Scientist: The site is built around a tryptophan on a helix, with two methionines close by. The target is a tyrosine-specific protein phosphatase domain-containing protein from Myxococcia: MPLPIDEVYPGLWLGPCPSTPEFIRKLHVNYGVKRLVSVQTDADLTQLSLGWETLWMGLMSNAISPKRVPIVDFDDDALRVGLDSAVAAVDSAMSLPRVTYLHCTAGVNRSPSVAIGWLMAHKGLSLDEAWKQVTTRRESQPNRRALERWWQGRAGD

The starting design is a helical minibinder: SKEEIKQAAKDMEAYVDEAEENGEDMEDVIEEVRDTFEDMLKNMSKEKRIYYVREFLKFLSPDGRLYKLFLEILDEVKQ

Backbone model:
Amino acid sequence: MPLPIDEVYPGLWLGPCPSTPEFIRKLHVNYGVKRLVSVQTDADLTQLSLGWETLWMGLMSNAISPKRVPIVDFDDDALRVGLDSAVAAVDSAMSLPRVTYLHCTAGVNRSPSVAIGWLMAHKGLSLDEAWKQVTTRRESQPNRRALERWWQGRAGD
Amino acid sequence: SKEEIKQAAKDMEAYVDEAEENGEDMEDVIEEVRDTFEDMLKNMSKEKRIYYVREFLKFLSPDGRLYKLFLEILDEVKQ
Repeated sequence: MPLPIDEVYPGLWLGPCPSTPEFIRKLHVNYGVKRLVSVQTDADLTQLSLGWETLWMGLMSNAISPKRVPIVDFDDDALRVGLDSAVAAVDSAMSLPRVTYLHCTAGVNRSPSVAIGWLMAHKGLSLDEAWKQVTTRRESQPNRRALERWWQGRAGD
Repeated sequence: SKEEIKQAAKDMEAYVDEAEENGEDMEDVIEEVRDTFEDMLKNMSKEKRIYYVREFLKFLSPDGRLYKLFLEILDEVKQ
């Protein structure tokens, strides 16, 4: 049974928290995932009855190297402020021909926003182009306002 | 569990070996491993951090890059 994940750029997959051992195993075995970037906070994981230790151990013992850049959910300023670090983590994960899984809790807001930011910063797409690429490939509700404010601040103009 | 730690240690070594075969900058790779492992430990007590580092050392190759790294982490956690 396929996972509820979508490839929004060659080698970059988006989806929800890989909260079960079977989900984690399939990420590696069926999708070739070797790197993971999570934007979940400890509070997000606690709501799922998980801890980062448990998730980290599951990922590493299935040949997936995780990195976490926590971004508080439903907080426009937290996303705007966190985008530089999260986009950098995605770019680092994608720097070799390695398949990367980028996620938040549901894969609807934070992680699609980060994917859009990465396309803008590292693939030269405009916000509208990156938005279209991500949202046509995965049903999602990225945070456009946070992305606009982040991009303006990045330009320094 | 100890069985999960054993597997994680072996997979971590395989990850580092693959990176070296692919010509990655090994200083960057080792720092990446340090960062993700220390992030996993960050909310744990000192005693639990020491437990995990010592358990990983049991399964890491003593002459490998990760063994040296984990000895450094152990010294830091004990402070």

How do they meet?

Colleague: Every structure and binding outcome here is a prediction, and nothing is measured. The target's W56, M57 and M60 form a hydrophobic patch that the binder's first three helices cover. Around it lie the target's acidic E53 and basic K34, R35, R68 and R98.

Scientist: Is the M40Y/V77L mutant a poorer binder than the start?

Colleague: Yes, it is predicted to be poorer. Binder M40 rests on target E53 and W56. Tyrosine also reaches M57, but binder M12 loses target W56, and two polar links elsewhere break. The rigid ring may crowd its neighbours. Position 77 has no lasting contact either way.

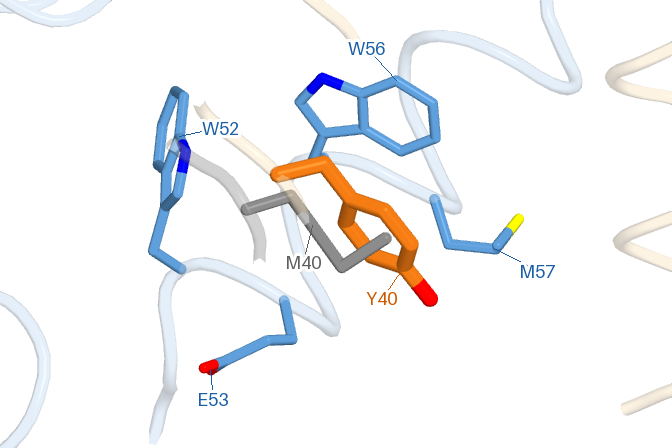
M40Y beside target E53, W56 and M57, with the old side chain gray, the new one orange and the target blue. Only one of the repeated predictions is pictured each time, with dashes for its possible hydrogen bonds; the description keeps to bonds found in a majority of the models.

Scientist: How does E4H/E32D/F37I look for binding?

Colleague: Very poor; predicted binding deteriorates sharply. Binder E4 normally touches target M57, E32 pairs with target R35, and F37 lies against target W56. The mutant has no reliable placement. Aspartate's shorter reach might strain the salt bridge, but the mutations can't be separated.

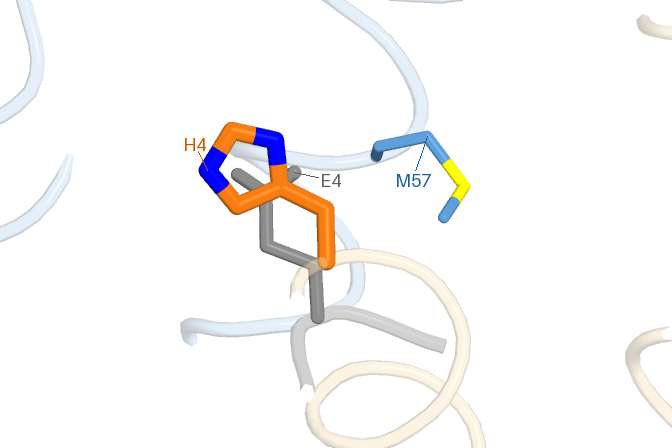
E4H near target M57.

Scientist: Judge the A8E/D39N/K48H mutant: does binding drop?

Colleague: Yes, steeply in the prediction, and its position becomes uncertain. Binder A8 nestles against target M60 and S61, where a charged glutamate probably fits badly. The other mutations remove charges that pair with target R68 and E53.

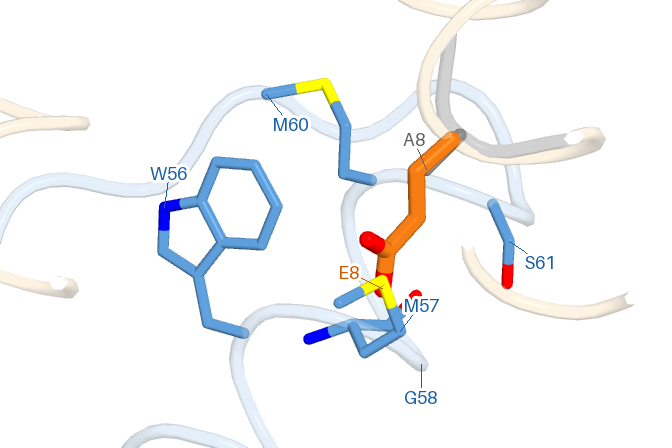
A8E near target M57, M60 and S61, with the mutant laid onto the earlier pose.

Scientist: Is Y15F/T36S a poorer binder than the running best?

Colleague: No, it is predicted to bind better, and becomes the running best. Phenylalanine keeps the packing on target R35 and S65, giving up the hydrogen bond to R35. Serine keeps threonine's hydrogen bonds to target W56 and the P66 backbone. Evidently the tyrosine hydroxyl and threonine methyl can go, though the contacts don't explain the gain.

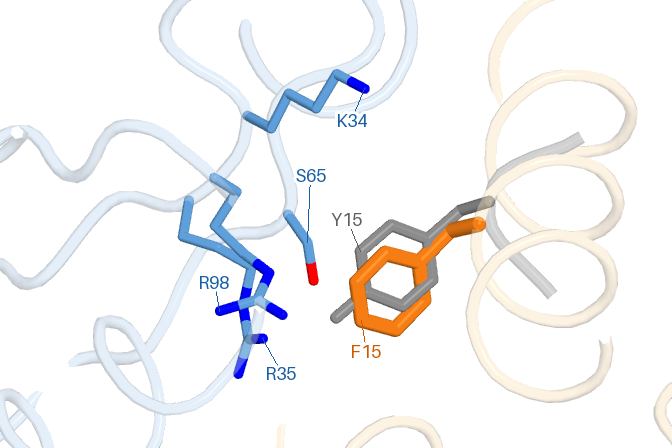
Y15F beside target K34, R35 and S65.

Scientist: How does E24Y/E32V/Y52F look?

Colleague: Very poor, with much weaker predicted binding and no dependable pose. It removes the binder groups that form salt bridges to target R98 and R35 and a hydrogen bond to target E53. Losing those together may leave too little to orient the helices.

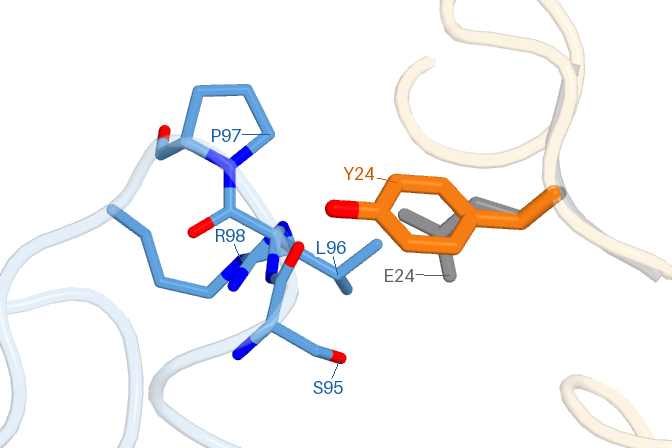
E24Y near target L96, P97 and R98, with the mutant laid onto the earlier pose.

Scientist: Judge F15P/M44A: does binding drop?

Colleague: Yes, the computed binding drops. Proline only grazes target R35 and S65, where the ring lay, and tends to disrupt helices. Alanine falls short of target E53, which binder M44 touches.

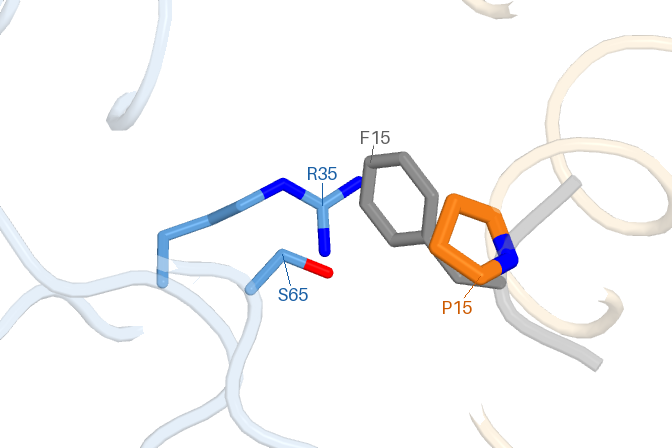
F15P beside target R35 and S65.

Scientist: Is E24R/Y52W a poorer binder?

Colleague: No, it is predicted to be about equivalent, so the running best stands. Arginine gives up target L96 and R98 and sits near the like-charged R35. The new tryptophan keeps target M57 but loses the hydrogen bond to E53. Fresh packing, binder A8 on target M57 and binder E18 on target P97, may compensate.

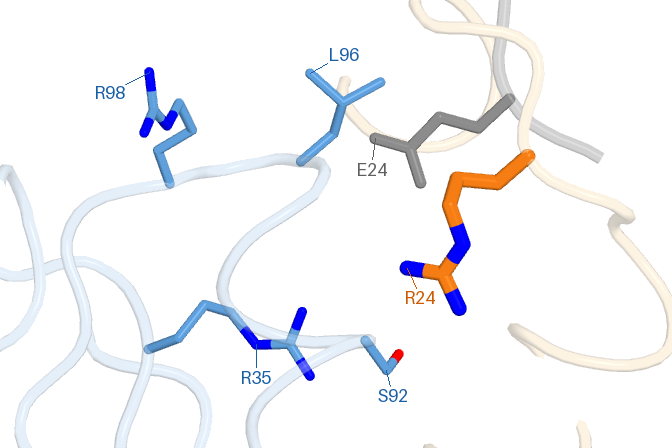
E24R near target R35, L96 and R98.

Scientist: How does D39V/M44Y look?

Colleague: Very poor; modelled binding falls a long way. Binder D39 hydrogen-bonds to target W52 and pairs with R68, whereas valine merely touches R68. Tyrosine still contacts target E53. Binder E32 gains a hydrogen bond to target S65, but binder D11 and S36 lose theirs to the target backbone. The lost polar anchoring is a plausible cause.

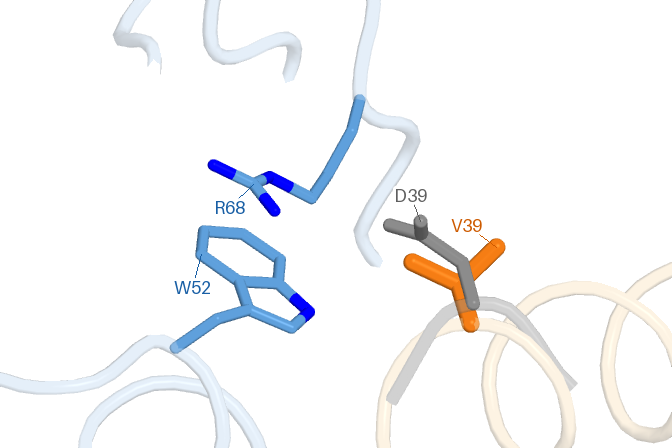
D39V beside target W52 and R68.

Scientist: Judge E4M/E24L: does binding drop?

Colleague: No, predicted binding climbs, making this the running best. Methionine meets target M57 as glutamate did, and leucine stays on target L96 while surrendering the R98 salt bridge. Both put nonpolar side chains against nonpolar partners, so either could be helping.

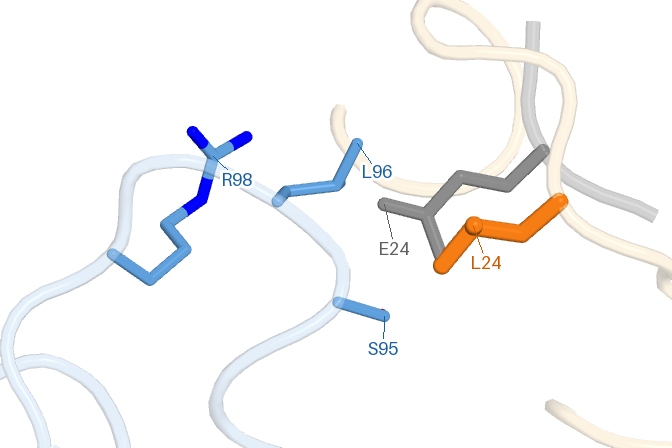
E24L beside target L96 and R98.

Scientist: Is F15L/N22Q/M40Q a poorer binder?

Colleague: Yes, far poorer by prediction, with no trustworthy arrangement. It removes the ring lying on target R35 and S65, lengthens the side chain touching target L96, and puts a polar amide against target W56. The first and last look chemically costliest, but that is inference.

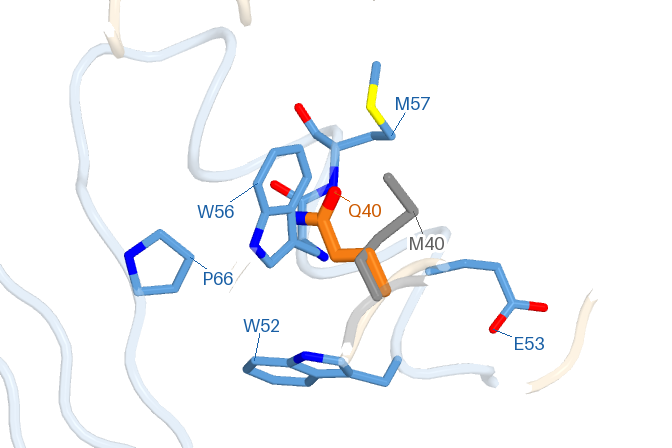
M40Q near target E53, W56 and M57, with the mutant laid onto the earlier pose.

Scientist: How does E18Q/S36A look?

Colleague: Very poor; expected binding deteriorates greatly and the pose shifts. Binder E18 bridges target K34 and R98, while neutral glutamine holds neither. Alanine keeps the main-chain hydrogen bond to target W56 and packs nearby, but lacks the hydroxyl that bonds to W56 and the P66 backbone. Binder A8 also slides from target M60 and S61 onto M57.

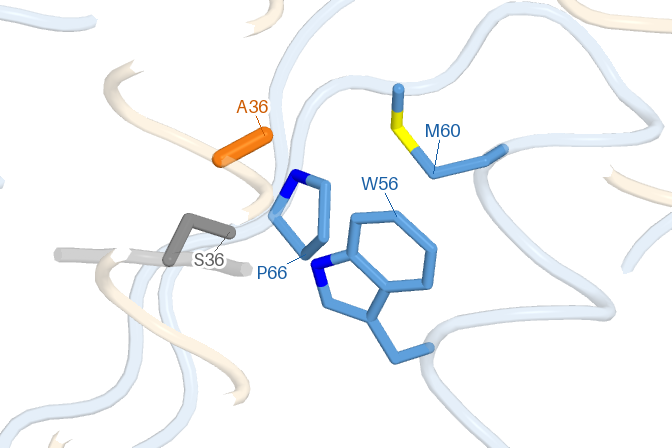
S36A beside target W56, M60 and P66.

Scientist: Judge E18M/F37I/F56L: does binding drop?

Colleague: No, it holds roughly steady in the prediction, and the running best stays. Methionine loses both salt bridges but still lies along target R98. Isoleucine keeps contact with target W56. Leucine lets go of target W56 and M57, while binder Y52 picks up M57. So E18's charge is dispensable here, which casts suspicion on S36A in the previous mutant.

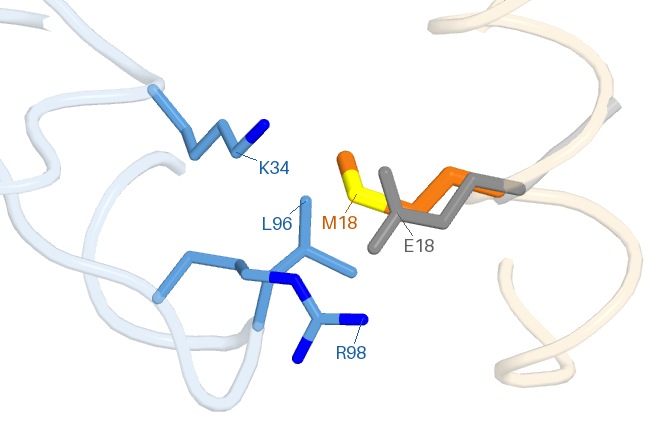
E18M near target K34 and R98.

Scientist: Is M4F/M12I/L24M a poorer binder?

Colleague: Yes, it is predicted to be poorer. Positions 4 and 24 keep their target partners, M57 and L96. But binder M12 spans target W56 and M60, and isoleucine reaches only M60. The shorter, branched chain may leave a gap.

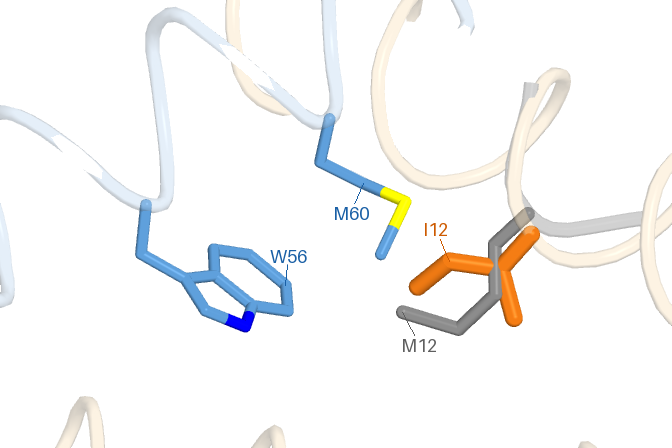
M12I beside target W56 and M60.

Scientist: How does I5V/N22D/F56Q look?

Colleague: Poor; predicted binding weakens. Aspartate stays on target L96 and adds a salt bridge to R98, though binder E18 stops packing there. Valine and glutamine only brush target M57, and glutamine loses W56. Thinner cover over the hydrophobic patch probably outweighs the new charge pair.

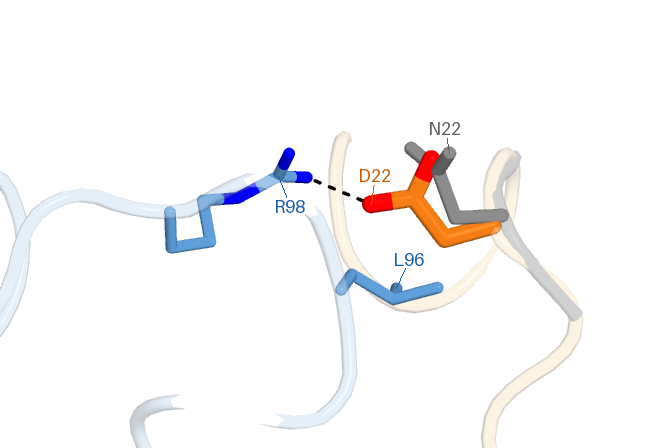
N22D beside target L96 and R98.

Scientist: Judge M4Q/D11Q/S36V: does binding drop?

Colleague: Yes, modelled binding drops. The glutamines still touch target M57 and A63, but binder D11's hydrogen bond to the A63 backbone goes. Valine, like alanine, cannot make serine's side-chain hydrogen bonds. Binder A8, M12 and F15 also lose packing, on target S61, W56 and R35 respectively.

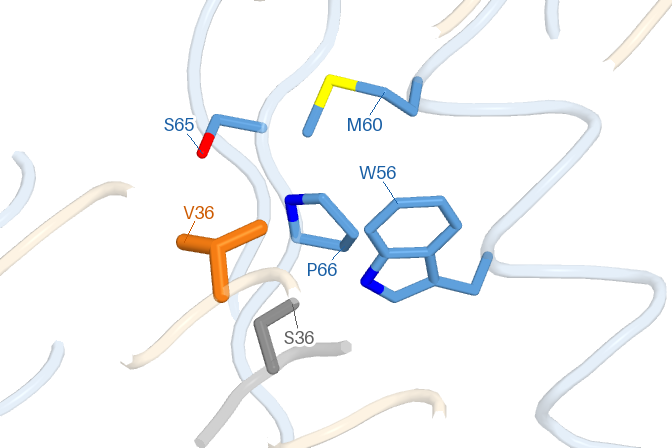
S36V beside target W56 and P66.

Scientist: Is D11G/N22D/L24E a poorer binder?

Colleague: No, it is predicted to bind better and becomes the running best. Glycine gives up the hydrogen bond to target A63 and makes only faint contact. Binder D22 and E24 trade target L96 for P97 and form salt bridges with R98 and R35 respectively. Binder A8 swaps packing on target S61 for a backbone hydrogen bond, and binder F15 gains target K34 and A63, although binder D39 loses target R68. Glycine may let the helix settle closer while the acids match the basic edge, but no mutation is isolated.

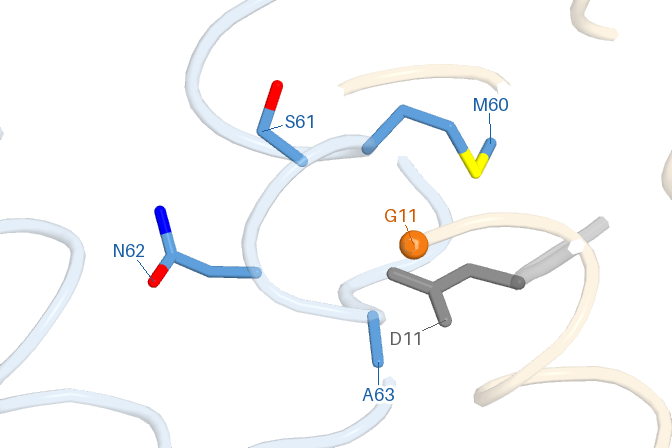
D11G near target M60, S61 and A63.

Scientist: Which design is best overall?

Colleague: That one, predicted to bind far better than the start, with a confidently modelled interface. It carries E4M/D11G/Y15F/N22D/T36S, with position 24 back to glutamate: SKEMIKQAAKGMEAFVDEAEEDGEDMEDVIEEVRDSFEDMLKNMSKEKRIYYVREFLKFLSPDGRLYKLFLEILDEVKQ

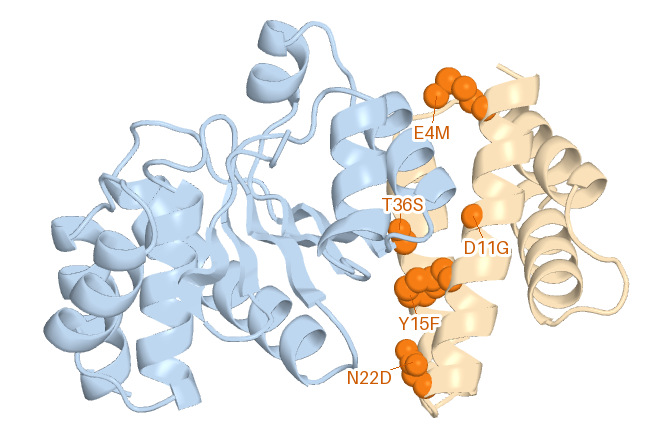
The final complex, with the target pale blue, the binder pale orange and side chains that differ from the start as orange spheres.

Scientist: So what does this target want from a binder?

Colleague: The predictions favor nonpolar cover over target W56, M57 and M60: methionines at binder positions 4, 12 and 40, a small alanine at 8, and hydrophobic support from 37 and 56, where aliphatic replacements are tolerated. They favor a small hydroxyl at binder 36 for target W56 and the P66 backbone, aspartate at 39 for target W52, and phenylalanine at 15 across target R35 and S65. Acids at binder 22, 24 and 32 suit the target's basic edge, though 24 accepts other chemistry, as does 18. Glycine works at 11 in that company.

Since the mutations come in groups, the warnings are tentative. The predictions disfavor polar or shortened side chains over the hydrophobic patch, bulk at binder 8 or 40, proline at 15, and loss of the polar anchors at 32, 36 and 39.